The binder, an antibody Fv, covered a patch of strands and loops, along with the edge of a helix, on a Bet v I/Major latex protein domain-containing protein from Flavobacterium. This surface mixed hydrophobic side chains with glutamates and a glycine-rich turn.

Target sequence: MGTEKQSVASQGIVNCNSSIIWQKLIEFGGTEKFVPELIERVVVEGTGIGSIRTIHIKGGGEIIEKLTSVNADKMEMKFIIISTPMPIQNYEGIFTVTHIDDTTCSVLFESIYNVLPEQKAEIYNVIKDFQTVFISNLDK

Starting heavy chain (HC) and light chain (LC) variable domains: VH: QVKLQQSGAEFVKAGASVKLSCKTSGYTFTVGAIHWVKQSPGQGLEWIGEIIRITIYANYNQKFKGKATLTVDKSSSTAYMHLNSLTSEDSAVYYCTSVQNMSASWGQGTTVTVSS VL: DIELTQSPLSLPVSLGDQASISCTSSQSVKNLFGLHMLHWYLQKPGQSPKLLIYTFLIRQSGVPDRFSGSGSGTDFTLKISRVEAADLGIYFCSQKLKKIVTFGGGTKLEIK

Modelled complex:
């Protein structure tokens, strides 16, 4: 039996203007500020759709991601993982920013990927924790 | 599936240098790290270093700093390892390998034979 | 550096036997994701190494289910429930942590 599809989502309130948060997300960088306990640094190559970010993990290893979709009207962006040490395949990440008021927005972070059944619970927790920390630090 | 094709055997004299290549076949560009590994006759595997192909960032085993230099030509999807100041202790099979996305590919190996 | 110690160095078997190969790390190989970055390879005579088990648990595509990996703490085991001729060769464990890759010394699985 091969891998199974898994979906993980986290949502949070960010005390920052939605346009500012949206810009941070589509610039595709700054992730060492969003998940500082995990990410050593990020290098972004290119701009806009097709840009590549290389995320250097504290303790070693790299995750390489590609920005695949930007919908400014919905403030929805999508990216894929093209190289990872994690035991997952076909990962897609989706951010959606929703305006609340001039100083507040809501951020939805969705992850969809394939994983072996015996790894499902562990990977779920890893992704969920990552999403939660990421969102909590977007205003930093 | 990523395939790694390595250059052919090298027969060189002590003191010389050699440049080994490792090419991704099938026109597939891979962006992750390429690792280089030494296997001496009757001995285990020694990691030499890695180079991340898209950023051209290299990390080396301290033992091989000064001996090995890793480079990449993105346009040809080829990684290179330059070994300098060869001695008989450098005679070995050298592999390139990529381990990512729950999989691994290894080149077929390049035999380097250093004569005095 | 993290040292990986394999045992036994040579494991003579009859076809159909169970085989058990040990790899012990000098320190934790757990990364910040909580994953143990220890892998198992098989090198058959005249061939390059091939990945069998990723992160000590995950069999590669095409690897028979008679191969299984397990581990606890710093101790990792590769088991083969019924050895076949195609399983003969040298088995290596490896790890990548803190930018360094290390290999175990190898275990030769061979016919008695």
């Amino acid at each position: 039996m091969g891998t199974e599809k898994q979906s993980v989502a986290s949502q949070g309130i960010v005390n920052c203007n939605s346009s500012i948060i949206w810009q941070k997300l589509i610039e595709f960088g700054g992730t060492e500020k969003f998940v500082p306990e995990l990410i050593e640094r990020v290098v972004v190559e290119g701009t806009g759709i097709g840009s590549i970010r290389t995320i250097h993990i504290k303790g070693g290893g790299e995750i390489i991601e590609k920005l695949t979709s930007v919908n400014a009207d919905k403030m929805e962006m999508k990216f894929i993982i093209i190289s990872t040490p994690m035991p997952i395949q076909n990962y897609e990440g989706i951010f959606t920013v929703t305006h609340i008021d001039d100083t507040t927005c809501s951020v939805l972070f969705e992850s969809i990927y394939n994983v072996l059944p015996e790894q499902k619970a562990e990977i779920y927790n890893v992704i969920k924790d990552f999403q939660t920390v990421f969102i909590s630090n977007l205003d930093k | 599936q990523v395939k790694l094709q390595q250059s052919g055997a090298e027969f060189v004299k002590a003191g010389a240098s050699v440049k080994l290549s490792c090419k991704t076949s099938g026109y597939t560009f891979t962006v992750g790290a390429i690792h280089w590994v030494k296997q001496s006759p009757g001995q285990g595997l020694e990691w030499i270093g890695e180079i991340i192909r898209i950023t051209i960032y290299a990390n080396y085993n301290q033992k091989f700093k000064g001996k090995a230099t890793l480079t990449v030509d993105k346009s040809s999807s080829t990684a290179y390892m330059h070994l300098n100041s060869l001695t008989s202790e450098d005679s070995a099979v050298y592999y390139c390998t990529s381990v990512q996305n729950m999989s691994a590919s290894w080149g077929q190996g390049t035999t380097v034979t250093v004569s005095s | 550096d993290i040292e990986l110690t394999q045992s036994p160095l040579s494991l003579p078997v009859s076809l159909g036997d169970q085989a058990s190969i040990s790899c012990t790390s000098s320190q934790s190989v757990k990364n910040l994701f909580g994953l143990h970055m220890l892998h198992w390879y098989l090198q058959k005579p005249g061939q390059s190494p091939k990945l069998l088990i990723y992160t000590f648990l995950i069999r590669q595509s095409g690897v028979p289910d008679r191969f299984s990996g397990s581990g606890s703490g710093t101790d990792f085991t590769l088991k083969i429930s019924r050895v076949e001729a195609a399983d003969l060769g040298i088995y290596f464990c490896s790890q990548k942590l803190k930018k360094i890759v290390t290999f175990g010394g190898g275990t030769k699985l061979e016919i008695k």

All structures and binding effects here were computed rather than measured. Numbering is sequential along each chain, and residues without an HC or LC label belong to the target. Each mutant was built on and compared with the template, the best design up to that point.

## Mutant 1

With HC T55P, HC Y57W and LC L32D introduced, predicted affinity fell sharply. In the template, HC T55 and HC Y57 in CDR-H2 rested against T54 and H56, while LC L32 in CDR-L1 met L38 and K58. The mutant could not be placed reliably. Proline restricts the backbone and aspartate suits a leucine neighbour poorly, but no single substitution could be blamed.

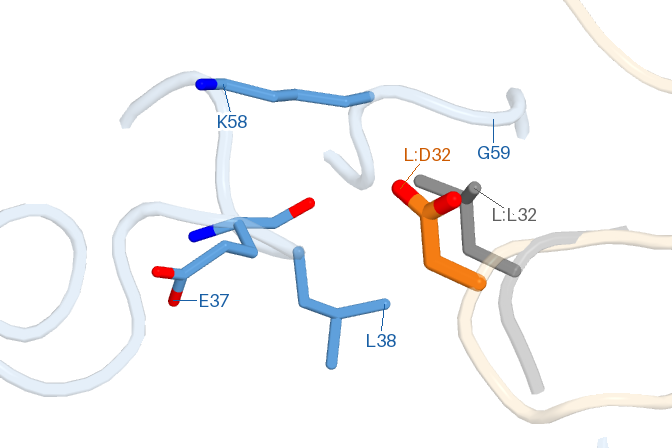
LC L32D near target E37, L38, K58 and G59, with the old side chain gray, the new one orange and target residues blue. In every panel, a dashed line is a polar contact in that particular model; the text goes by what most predictions agree on, which may be fewer bonds.

## Mutant 2

Mutant HC Y57L behaved as a compromised binder in the model. Tyrosine had lain against H56, whereas leucine only grazed it. HC I54 also lost contact with I52, although LC K98 settled against G59. A broad aromatic ring probably covered the histidine better than a shorter, branched side chain could.

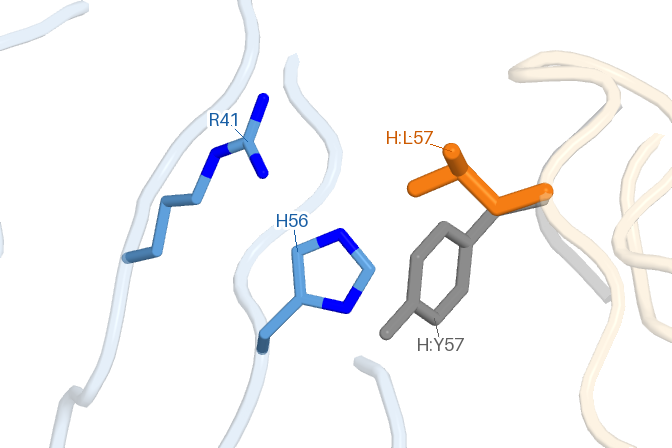
HC Y57L beside target R41 and H56.

## Mutant 3

Swapping in HC T55R and HC Y57G gave a much weaker predicted binder. No dependable binding geometry emerged. Glycine removed the ring that had covered H56, and arginine put a long, charged side chain where a compact threonine had met T54. Either could have unsettled CDR-H2.

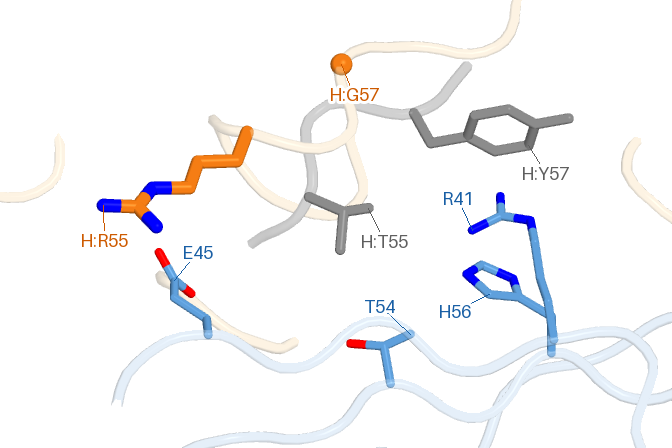
HC T55R and HC Y57G with target R41, E45, T54 and H56.

## Mutant 4

For the mutant carrying HC Q100G, LC L32P and LC L97V, binding was expected to be far weaker than the template's. Its position on the target was uncertain. Glycine could not reproduce the hydrogen bond from HC Q100 in CDR-H3 to S83, and proline may have bent CDR-L1 away from L38 and K58. LC L97 in CDR-L3 had only brushed G59, so it had little direct contact to lose.

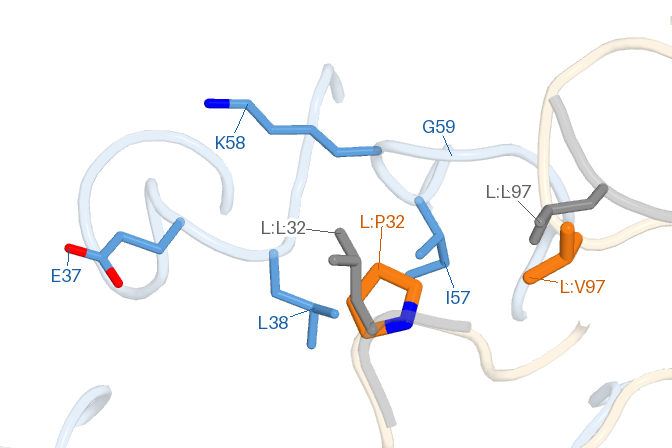
LC L32P and LC L97V near target E37, L38, I57, K58 and G59.

## Mutant 5

With HC V31H and HC Y57A in place, computed affinity dropped steeply. HC V31 in CDR-H1 had nestled against I64 and I82, hydrophobic neighbours that may have accommodated a larger, polar histidine poorly. Alanine, meanwhile, took away the ring facing H56. The model gave no trustworthy complex in which to examine these effects.

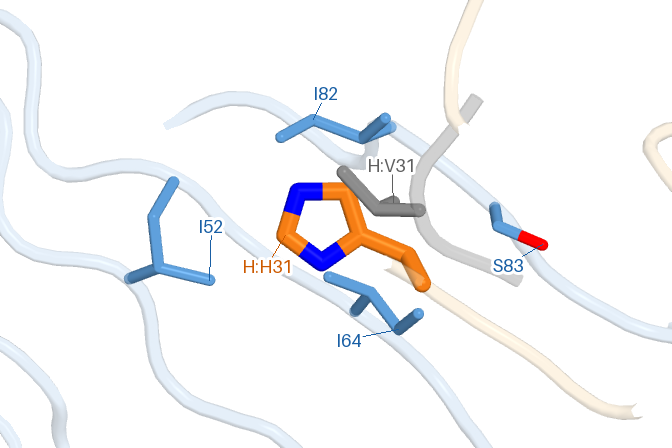
HC V31H among target I52, I64, I82 and S83.

## Mutant 6

The mutant combining HC Y57N and LC F33N was modelled as a severely compromised binder. LC F33 in CDR-L1 had filled a hydrophobic pocket lined by L38, I57, I63, M86 and V126. A small, polar asparagine would be a poor replacement there, though the simultaneous loss of the tyrosine at H56 could also have contributed. The binder's placement was unresolved.

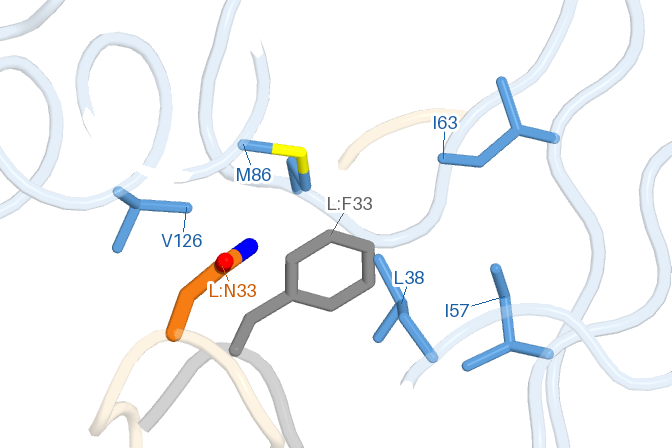
LC F33N, laid onto the earlier design's pose, with target L38, I57, I63, M86 and V126.

## Mutant 7

Swapping in HC G32P, HC I52S and LC K96L left a weaker predicted binder. In the template, HC I52 leaned on E62, LC K96 formed a salt bridge with that same glutamate, and HC G32 skimmed I64 and S83. The mutant had no convincing bound arrangement. Proline may have distorted CDR-H1, or the lost salt bridge may have mattered, but the effects could not be separated.

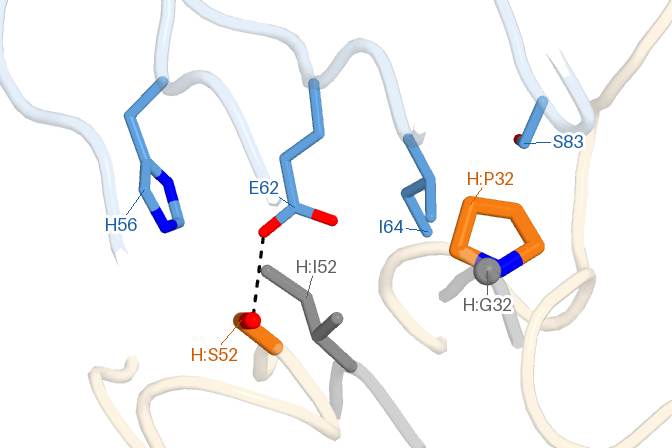
HC I52S and HC G32P near target H56, E62, I64 and S83.

## Mutant 8

For HC V31R, binding was expected to be much weaker than the template's. This substitution alone was enough to leave the complex poorly defined. The valine's contact with I64 and I82 suggests that a bulky, charged side chain did not fit there, consistent with the earlier histidine mutant.

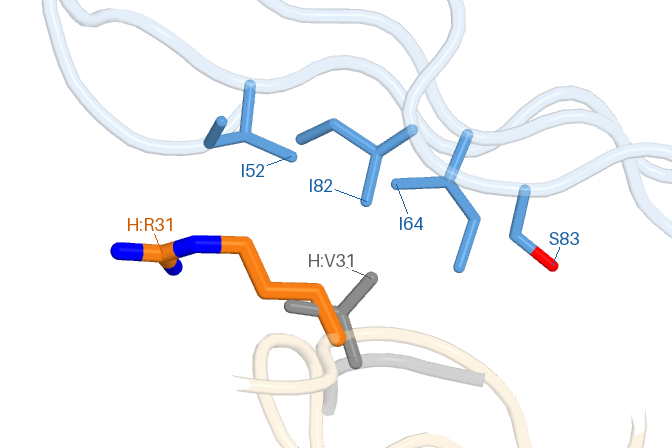
HC V31R among target I52, I64, I82 and S83.

## Mutant 9

With HC Y57R, HC N101S and LC K99S introduced, predicted affinity fell a long way. HC N101 in CDR-H3 had hydrogen-bonded to the backbone of I82 and T84, which a shorter serine might not reach. The ring against H56 was also gone, while LC K99 had been only loosely in touch with E40, G59 and G60. No reliable complex was obtained.

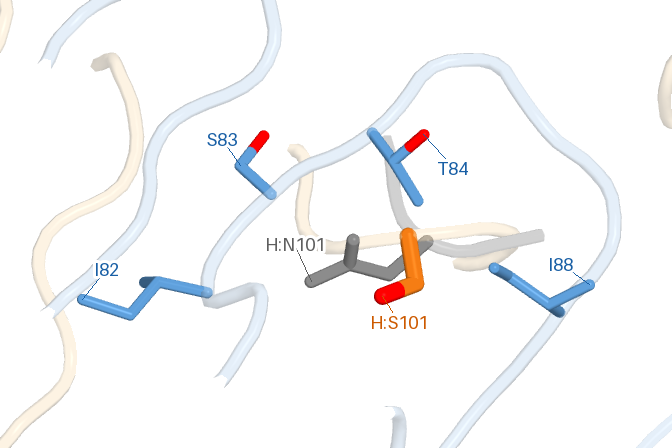
HC N101S beside target I82, S83, T84 and I88.

## Mutant 10

The mutant with HC I52T, HC N101L and LC K98R behaved as a badly compromised binder in the model. Its docking was again uncertain. Leucine is close to asparagine in size, but its side chain cannot hydrogen-bond to the target backbone, making it a plausible cause. Threonine also changed the surface facing E62. LC K98 had bonded to G59 through its main chain, which arginine could in principle still do.

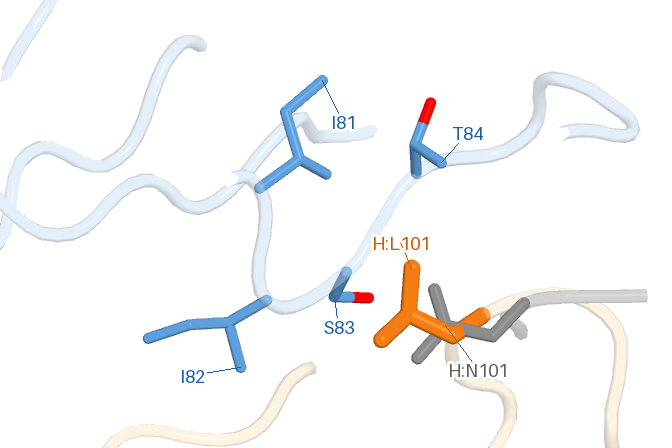
HC N101L beside target I81, I82, S83 and T84.

## Mutant 11

Swapping in HC T30S and HC I54R produced a stronger predicted binder. HC I54 had simply rested on I52. Arginine kept that contact, reached I64 and formed a salt bridge with E45, its long stem suiting the isoleucines and its charged tip the glutamate. HC S30 made a backbone hydrogen bond to S83, where threonine had made no steady contact.

Nearby, HC T55 gained a hydrogen bond to H56 and the HC A33 backbone gained one to E62, while HC V31 left I64 and I82, and HC M102 left I88. The salt bridge was an attractive explanation, but neither substitution was tested alone. Both were carried into the new template.

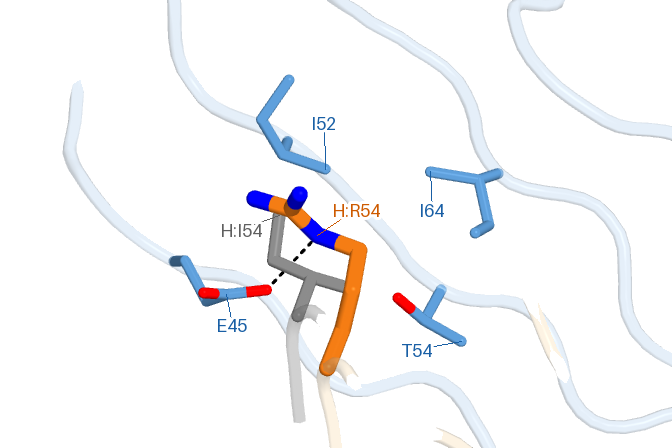
HC I54R with target E45, I52, T54 and I64.

## Mutant 12

For HC I52S, binding was expected to be far stronger than the template's. Isoleucine had by now shifted against H56, whereas serine hydrogen-bonded to E62. An unfavourable approach between HC E50 and E62, both negative, disappeared. HC Q100 gave up a hydrogen bond to E62 but met P85, LC K99 met G60, and HC F29 left I82.

A small hydroxyl probably suited the glutamate better than a bulky hydrocarbon did. The same substitution had appeared in mutant 7, where its companions or the different template may have masked the benefit. This time it was kept.

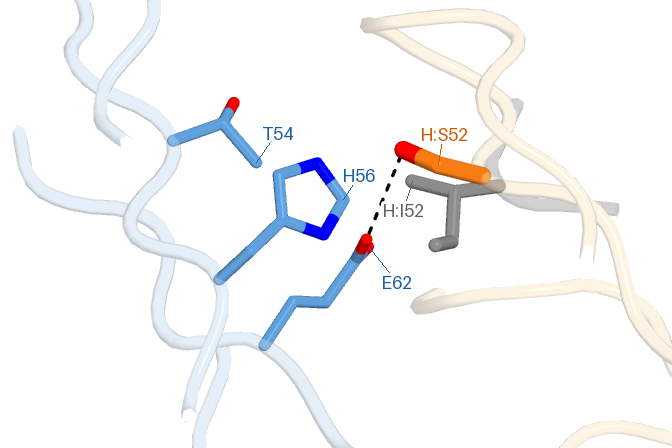
HC I52S near target T54, H56 and E62.

## Mutant 13

With HC R53M, LC H36R and LC K96L introduced, predicted affinity rose. Neither HC position 53 nor LC position 36 touched the target steadily, before or after. LC K96 no longer bridged to E62 in this template and instead lay against G60, as did the leucine replacing it. HC M102 regained I88, while the contacts of HC A33 with E62 and LC K99 with G60 were lost. These small shifts did not explain the gain. All three substitutions entered the template.

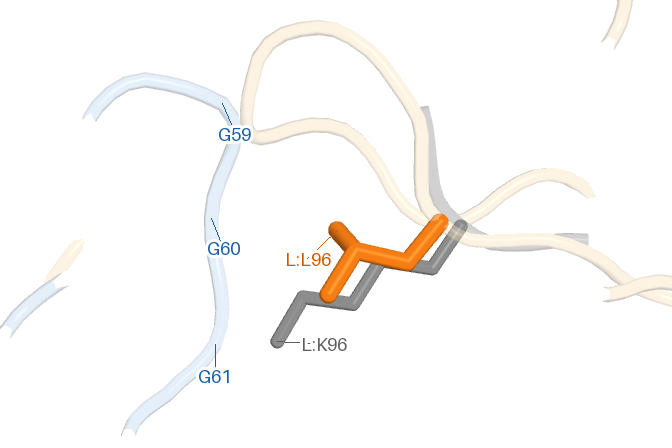
LC K96L beside target G59, G60 and G61.

## Mutant 14

The mutant carrying HC S52D, LC L96N and LC K99S was predicted to be a greatly compromised binder. It could not be positioned with any certainty. Aspartate put a negative charge where serine had bonded to E62, and asparagine replaced the leucine against G60. LC K99S removed a lysine that by now formed a salt bridge with E40 and lay along K58 and G59. Charge repulsion and the lost bridge were both plausible causes.

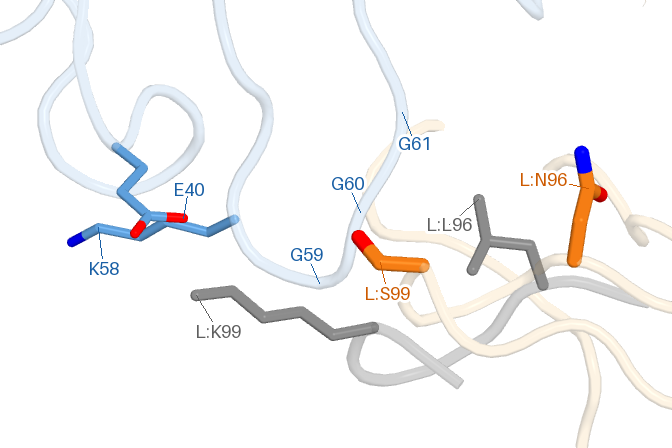
LC K99S and LC L96N with target E40, K58, G59, G60 and G61.

## What the predictions favored

Mutant 13 was the best design overall, with a confidently modelled interface and far stronger predicted binding than the start. It carried HC T30S, I52S, R53M and I54R, together with LC H36R and K96L.

Final sequences: VH: QVKLQQSGAEFVKAGASVKLSCKTSGYTFSVGAIHWVKQSPGQGLEWIGEISMRTIYANYNQKFKGKATLTVDKSSSTAYMHLNSLTSEDSAVYYCTSVQNMSASWGQGTTVTVSS VL: DIELTQSPLSLPVSLGDQASISCTSSQSVKNLFGLRMLHWYLQKPGQSPKLLIYTFLIRQSGVPDRFSGSGSGTDFTLKISRVEAADLGIYFCSQLLKKIVTFGGGTKLEIK

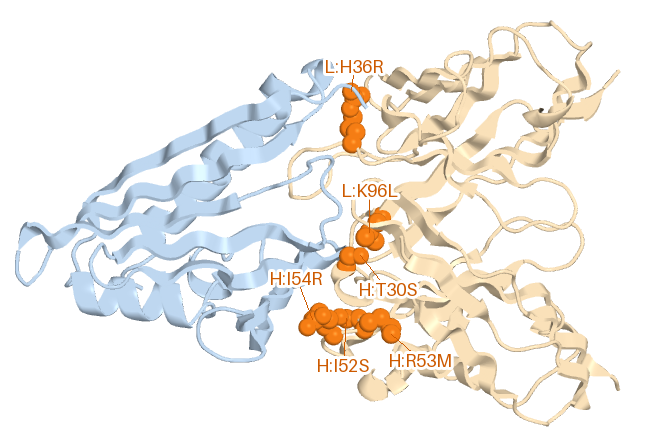
The whole final complex, with the target pale blue, the binder pale orange and side chains that differ from the start as orange spheres.

The predictions favored complementary partners for the target's glutamates: a small hydroxyl at HC 52 for E62, the clearest single gain, and positive side chains at HC 54 and HC 74 for E45 and at LC 99 for E40. Around H56, they favored an aromatic ring at HC 57, with HC T55 supplying a hydrogen bond.

The best model also retained LC F33 in the hydrophobic pocket, HC M102 against P87, I88 and Q89, and polar HC Q100 and HC N101 bonding along I82 to T84, although these positions were never tested individually. Arginine at HC 31 and leucine at HC 57 were each disfavored on their own. Evidence from combined substitutions also suggested avoiding negative charge facing E62, a small polar residue in the hydrophobic pocket, and prolines in the contacting loops.